The starting design was an antibody Fv set against translation initiation factor IF-1 from Oceaniferula, possibly a single domain of that protein.

Target: MFDPPITTTGTINDTSRKPTYDVTLPNGKIIIGHLPKSQAPLREVLQSGDVVNLELTPYDLEKARIVGVVSSSDVTSDQAPA

Starting design: VH: QVQLQQSGADLVRPGASVKLSCTASGFTIDREFMHWVKQRPEQGLEWIGRILPLIDDTKYAPKFQDKATLTADTSSNTAYLQLSSLTSEDTAVYYCGRLPPPDSWGQGTTLTVSS VL: DIVMTQSQKLMSTSVGDRVSITCKASQIISNYVAWYQQKPGQSPKPLIYLASNRHTGVPDRFTGSGSGTDFTLTINNVQSDDLADYFCLQEYNEVFTFGAGTKLELK

This is the structural model for those sequences.
Amino acid sequence: MFDPPITTTGTINDTSRKPTYDVTLPNGKIIIGHLPKSQAPLREVLQSGDVVNLELTPYDLEKARIVGVVSSSDVTSDQAPA
Amino acid sequence: QVQLQQSGADLVRPGASVKLSCTASGFTIDREFMHWVKQRPEQGLEWIGRILPLIDDTKYAPKFQDKATLTADTSSNTAYLQLSSLTSEDTAVYYCGRLPPPDSWGQGTTLTVSS
Amino acid sequence: DIVMTQSQKLMSTSVGDRVSITCKASQIISNYVAWYQQKPGQSPKPLIYLASNRHTGVPDRFTGSGSGTDFTLTINNVQSDDLADYFCLQEYNEVFTFGAGTKLELK
């Protein structure tokens, strides 16, 4: 019997060490998120405050894989007038 | 609710080019990987390539490097697949998708290349 | 390119059975495998991401497993609605590749 990976969301905290990122979990804990090879171009677009999907392994809960960006409403992209 | 709406079926002649579209709603494509997939009749799925629209970053499968061009228009939230020098081998259904989870797929566009 | 081999092209089963569909990678790809279901005339439906995570709305009877090179999609208690083609996809590197697919039919 193996434990399944843990999936959650997190908020990008610090992008100074890309392609690794400090990511704040919903409980306030800060962990290290890594971009997978397939998502490497995101290092040019991720910003503090972005919400990402994460996968953690049951054996290393201080590190996670970034598995996608949660779509956000960017204030600058909200252009529809009433 | 996330949706990807693809352009309608197209019938084109050999040697022409075609541009297929994929418009997203429920999310902004700018920072998403938008993928394209080909499926010929009675055959499996073939990955064509993907684009990260905000920075126009593209990657293609080697087979499609000289056949396909991926572009996007972030102001219309639309990804495009252009196919050039069409032959009967290009007759297929083409799907667009957002593949980092959560994955979403368009309904497909049927392209028929015929004389 | 990373080759994804689905050794079974066609599988026949009965309602209530357990079916395992396999996919083998030509190199170690950690857990970067997705599984898709496709019914005739429809687009692919995402089932599993990162080898074992179910997408929202996917029934619990679908489970994914494996790491490294050997991956399995298991369907418990097969239903008639599960008649479809099943594809694995590697997402390890910048160039993605599908397996050739496994058709599941009801006996």

All structures and binding effects described here came from prediction, and none from an experiment. Binder residues are marked HC (heavy chain) or LC (light chain), while unmarked residues are the target's. Numbering is sequential along each chain rather than by an antibody scheme.

The heavy chain covered a target helix, with HC F33, HC L52, HC L54, HC I55 and HC D57 lying over the patch formed by P41, L42, E44 and V45. Beside them, HC R31 reached D50, while CDR-H3 met N53, V67 and S71. The light chain faced the strand residues E55, R65 and V67 and the loop carrying P36 and S38. Each round made one swap in the parent, meaning the best design up to that point.

## Round 1: HC position 31

HC R31->N was predicted to diminish binding sharply. The arginine in CDR-H1 had packed on V45, formed a salt bridge with D50 and hydrogen-bonded to S72. The variant could not be placed with confidence, so its contacts were unknown, but a short, neutral asparagine probably lacked the reach and charge to do the same work. Arginine stayed.

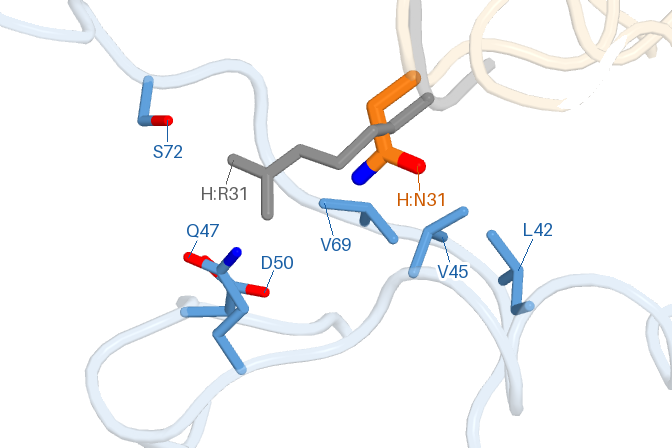
HC R31->N laid onto the parent's pose near V45, D50 and S72, with the old side chain gray, the new one orange and target residues blue. Throughout, dashed lines are the polar contacts of just the one model drawn; the text follows the consensus of the predictions, so the two can differ.

## Round 2: HC position 31

With HC R31->K, predicted affinity rose. Lysine kept the V45 packing and the D50 salt bridge, and traded the hydrogen bond to S72 for one to the V45 backbone. Elsewhere, HC R98 gained a salt bridge with D74, although the acidic HC E32 also came close to that aspartate. A long, positive side chain seemed to suit this site, with the compact lysine tip perhaps fitting better. This variant became the parent.

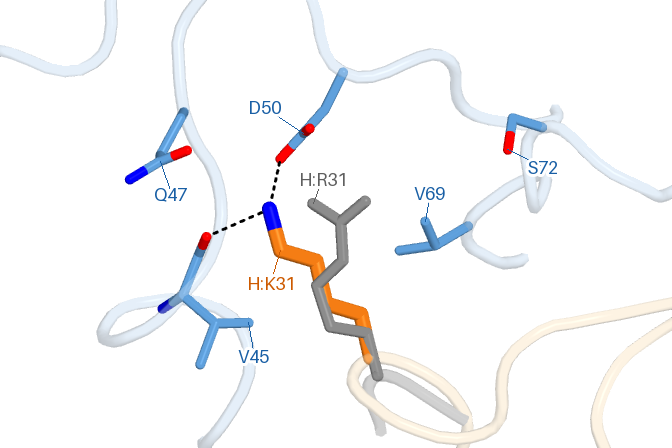
HC R31->K beside V45, D50 and S72.

## Round 3: HC position 102

Predicted affinity fell with HC P102->Q. The CDR-H3 proline had only grazed N53 and D74, and glutamine did little more at N53 and V69. The losses were next door, where HC P100 stopped packing on V67 and HC P101 lost its backbone hydrogen bond to N53. Removing the rigid ring may have shifted the loop in this parent. The swap was dropped.

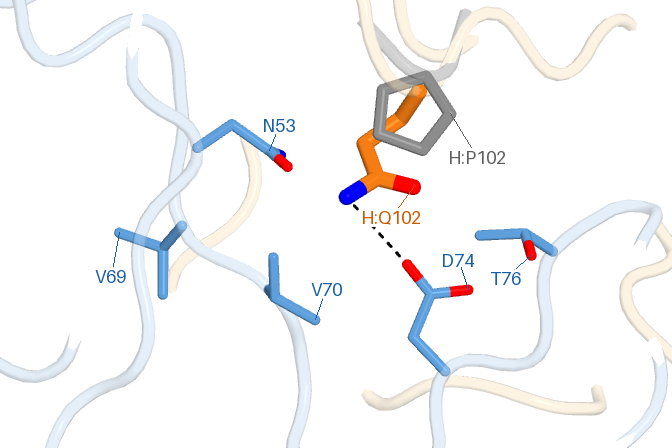
HC P102->Q near N53, V69 and D74.

## Round 4: LC position 31

LC N31->Q left predicted affinity about level. The CDR-L1 asparagine had hydrogen-bonded to R65, whereas the longer glutamine only brushed E55 and R65. New packing of LC L50 on R65 may have offset the loss. The parent was kept.

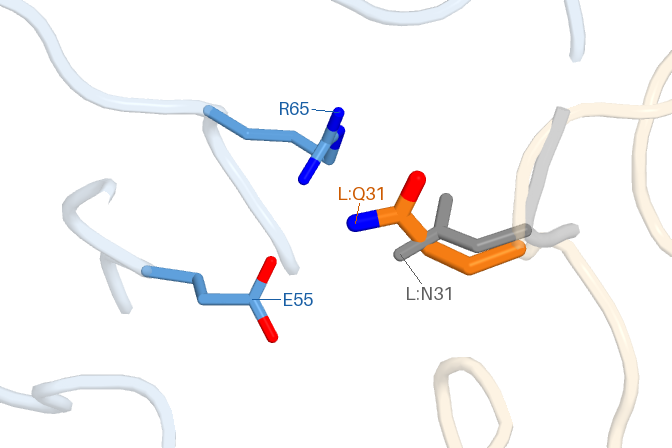
LC N31->Q facing E55 and R65.

## Round 5: HC position 32

HC E32->Q was predicted to boost binding. The CDR-H1 glutamate had sat near D74, placing negative charges together. Glutamine, similar in size but neutral and able to donate hydrogen bonds, removed that pairing and bonded to the V69 backbone. Relief of repulsion and the new bond probably outweighed the loss of HC P100 packing on V67. The new parent carried both HC K31 and HC Q32.

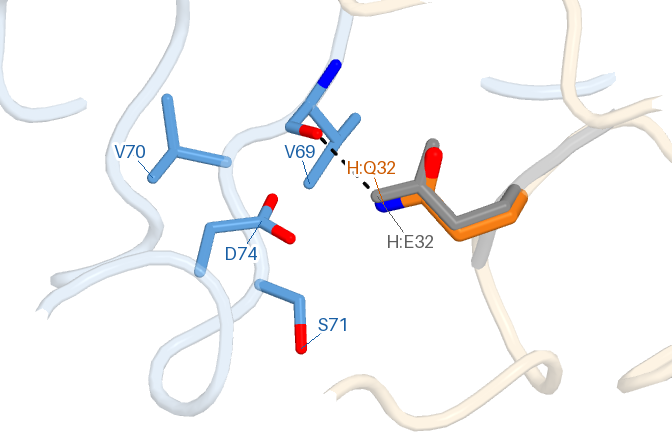
HC E32->Q with V69 and D74.

## Round 6: HC position 102

Repeated in the new parent, HC P102->Q made no real difference to predicted binding. In place of proline's faint contacts, glutamine now hydrogen-bonded to N53, and HC P101 packed on the same residue. Against that, LC N53 lost its hydrogen bond to E55 and LC E94 its packing on S38. The effect of this swap appeared to depend on its surroundings, but neither attempt brought a gain, and proline remained.

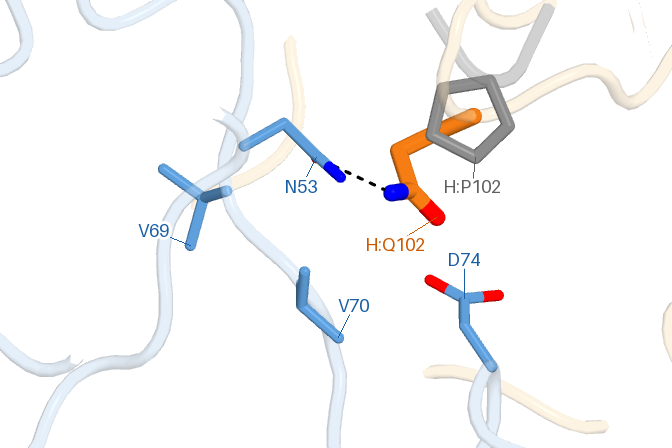
HC P102->Q alongside N53, V69 and D74.

## Round 7: HC position 52

HC L52->I lowered predicted affinity. The CDR-H2 leucine had spanned P41, L42 and V45 on the helix, but isoleucine held only P41, and HC P101 came off V67. Added contacts, from HC F27 to S71, HC K31 to Q47 and LC E94 to P41, did not make up the difference. Isoleucine branches closer to the backbone, so shape likely mattered as well as hydrophobicity. Leucine was retained.

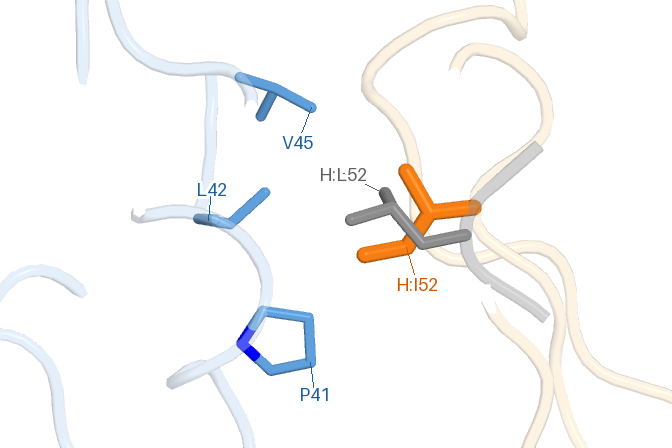
HC L52->I against P41, L42 and V45.

## Round 8: HC position 52

Predicted affinity dropped steeply with HC L52->N, and the swap was discarded. No reliable pose emerged to compare with leucine's packing. Asparagine branches like leucine but is polar, which would be a poor match for the nonpolar P41, L42 and V45. Together with round 7, this suggested a need for both leucine's shape and its hydrocarbon surface.

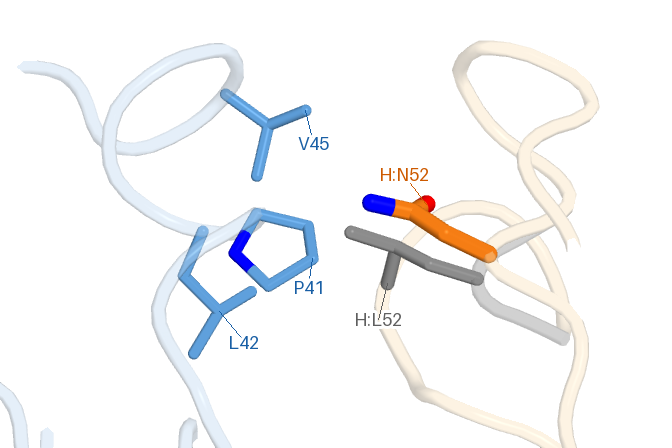
HC L52->N laid onto the parent's pose by P41, L42 and V45.

## Round 9: HC position 33

HC F33->Q was predicted to diminish binding. The CDR-H1 phenylalanine had packed on Q39, P41 and L42, where the target loop enters the helix. Glutamine instead hydrogen-bonded to Q39 and the S38 backbone. The HC R98 salt bridge with D74, HC P101 packing on V67 and the LC N53 bond to E55 all disappeared. The new polar bonds apparently could not replace the ring's broad coverage, and the parent stood.

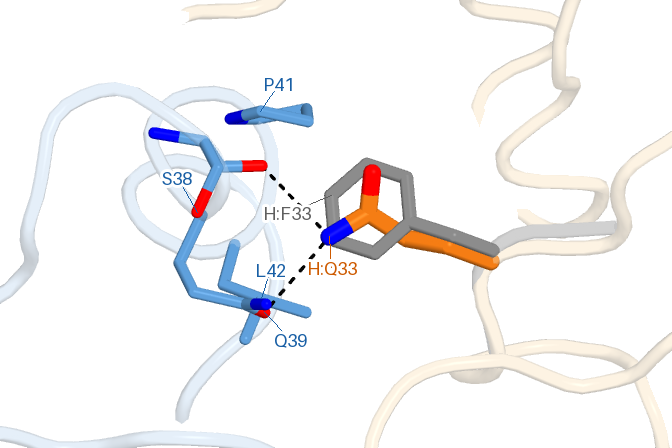
HC F33->Q among S38, Q39, P41 and L42.

## Round 10: LC position 93

Predicted binding held steady with LC N93->L. Asparagine and leucine alike made only glancing contact with K37 and S38, so the added hydrophobic surface in CDR-L3 probably had little to cover. The swap was not carried forward.

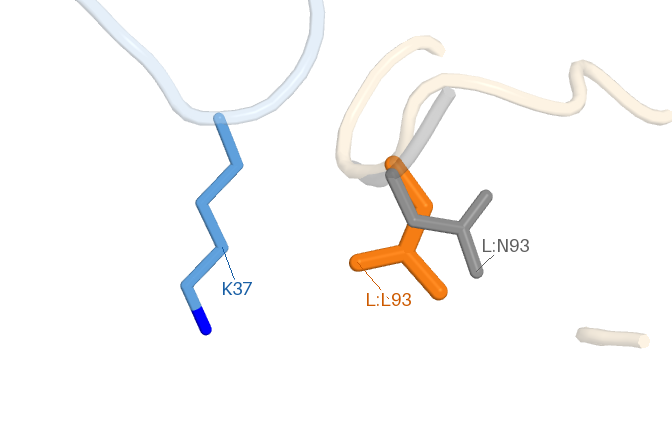
LC N93->L near K37.

## Round 11: HC position 57

HC D57->E had no appreciable effect on predicted affinity. Both acids packed on P41 from CDR-H2, and the extra methylene found no new partner. The site seemed to tolerate either length, and aspartate stayed.

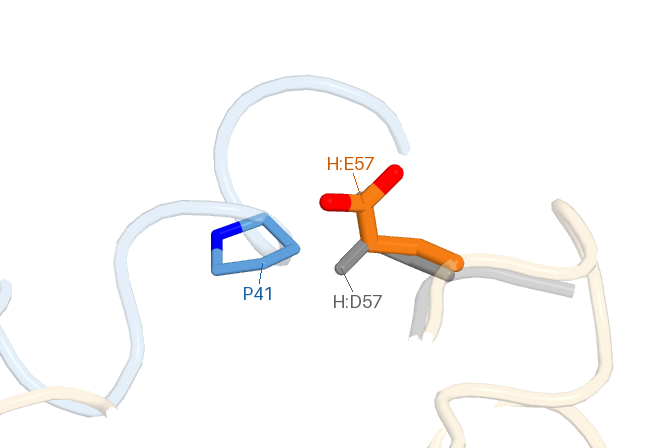
HC D57->E next to P41.

## Round 12: HC position 100

After HC P100->V, predicted affinity was essentially unchanged. In this parent the CDR-H3 proline only skimmed Q39 and V67, and valine was similarly loose against V67 and G68. HC K31 gained a hydrogen bond to Q47 while HC R98 lost its salt bridge with D74, possibly an even trade. Proline was kept.

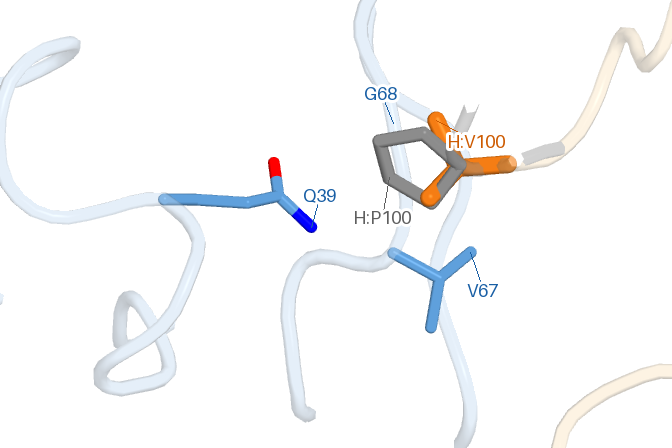
HC P100->V near Q39, V67 and G68.

## Round 13: LC position 91

LC E91->D was predicted to diminish binding greatly. The CDR-L3 glutamate had made a backbone hydrogen bond with S38, and the shorter aspartate formed a salt bridge with R65 instead. LC Y32 lost its own hydrogen bond to R65, HC L52 came off V45 and HC P101 came off V67. The new charge pair may have drawn R65 from its partner and unsettled the fit of both chains. The parent kept glutamate.

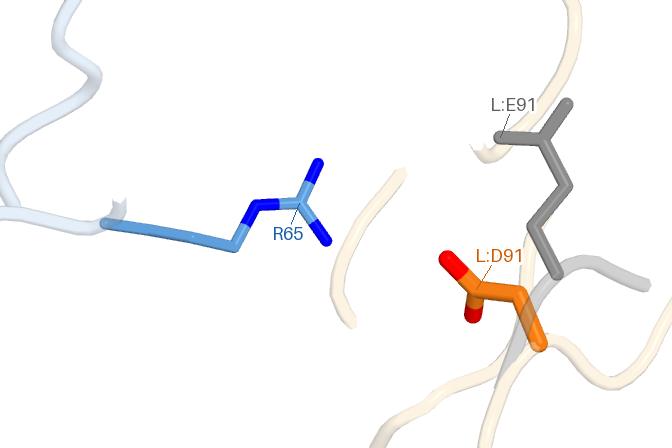
LC E91->D with R65.

## Round 14: HC position 27

HC F27->L neither raised nor lowered predicted affinity noticeably. The CDR-H1 phenylalanine had been in marginal contact with S71, S73 and D74, and leucine just reached S71. This ring seemed to contribute little at the interface, and the parent was unchanged.

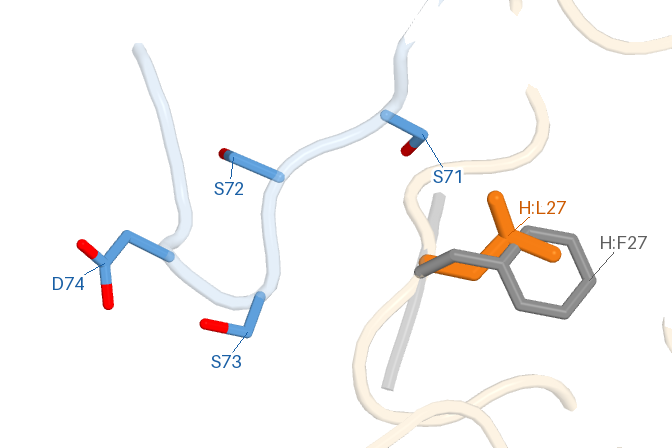
HC F27->L near S71, S73 and D74.

## Round 15: HC position 33

Predicted affinity fell with HC F33->V. Valine scarcely reached Q39 and gave up the ring's packing on P41 and L42. HC R50 picked up contact with P41, but LC E94 lost S38. Being nonpolar was apparently not enough without the size to span the site, so phenylalanine remained.

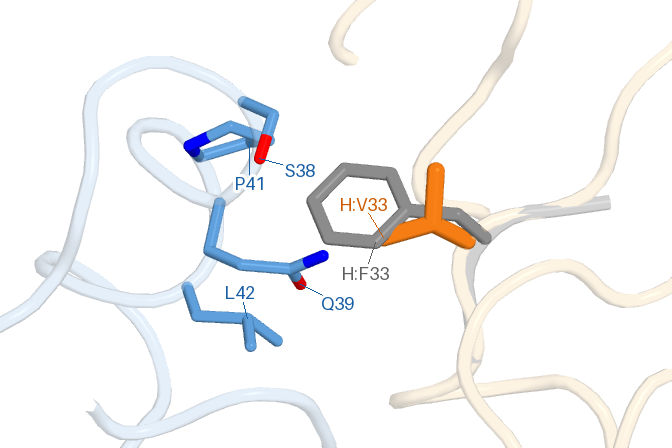
HC F33->V facing Q39, P41 and L42.

## Round 16: HC position 54

HC L54->I gave about the same predicted binding as the parent and was not adopted. Either side chain packed on V45 from CDR-H2, so this position seemed less particular about branching than HC position 52. HC L52 lost its contact with V45 and HC R98 its salt bridge with D74, and the contacts did not explain why this cost so little.

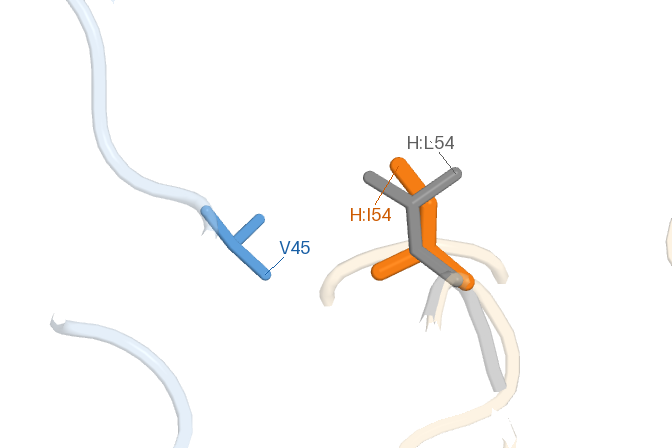
HC L54->I against V45.

## Round 17: HC position 33

HC F33->E brought a large fall in predicted affinity. Where the ring had packed firmly, glutamate only grazed S38, Q39 and P41. HC P100 replaced HC P101 on V67, and LC N53 lost its bond to E55. The result was worse than with glutamine or valine, plausibly because lost packing was compounded by an unpaired charge beside a nonpolar patch. The swap was rejected.

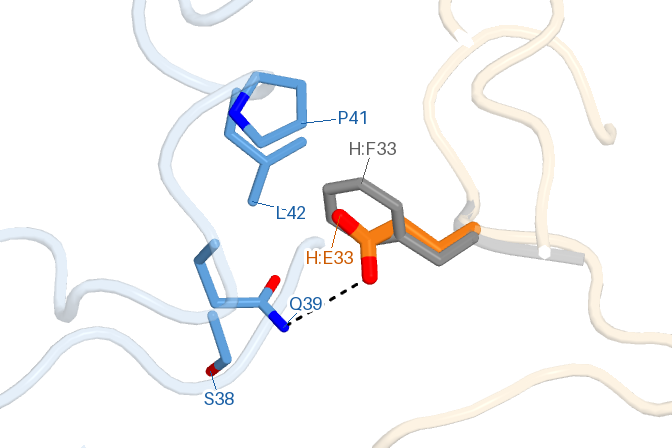
HC F33->E among S38, Q39, P41 and L42.

## The final design

The best design was the parent from round 5, carrying HC R31->K + HC E32->Q. Its predicted affinity was far above that of the starting design, although its interface was modelled with only moderate confidence.

Final design: VH: QVQLQQSGADLVRPGASVKLSCTASGFTIDKQFMHWVKQRPEQGLEWIGRILPLIDDTKYAPKFQDKATLTADTSSNTAYLQLSSLTSEDTAVYYCGRLPPPDSWGQGTTLTVSS VL: DIVMTQSQKLMSTSVGDRVSITCKASQIISNYVAWYQQKPGQSPKPLIYLASNRHTGVPDRFTGSGSGTDFTLTINNVQSDDLADYFCLQEYNEVFTFGAGTKLELK

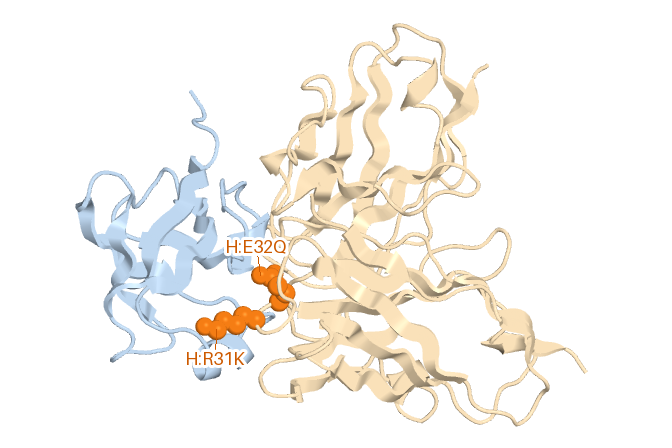
The whole final complex, with the target pale blue, the binder pale orange and the side chains of HC R31->K + HC E32->Q as orange spheres.

## What the target wants

The predictions favored broad nonpolar cover over P41, L42 and V45. HC position 33 did best with its large aromatic ring and HC position 52 with leucine, while HC position 54 accepted leucine or isoleucine. Beside that patch, they favored a long positive side chain at HC position 31, preferably lysine, to pair with D50. At HC position 32, they favored neutral glutamine, which could bond to the V69 backbone without repelling D74.

On the light chain, the favored arrangement kept LC E91, with its backbone bonded to S38 and LC Y32 engaging R65. The swaps tried at HC positions 27, 57 and 100 and LC positions 31 and 93 made little predicted difference, and glutamine at HC position 102 offered no gain.

The predictions argued against an acid near D74 at HC position 32, a short neutral residue at HC position 31, and small, polar or charged replacements over the helix at HC positions 33 and 52. They also disfavored isoleucine at HC position 52 and aspartate at LC position 91. A new hydrogen bond or salt bridge was a poor bargain when it came at the expense of the surrounding fit.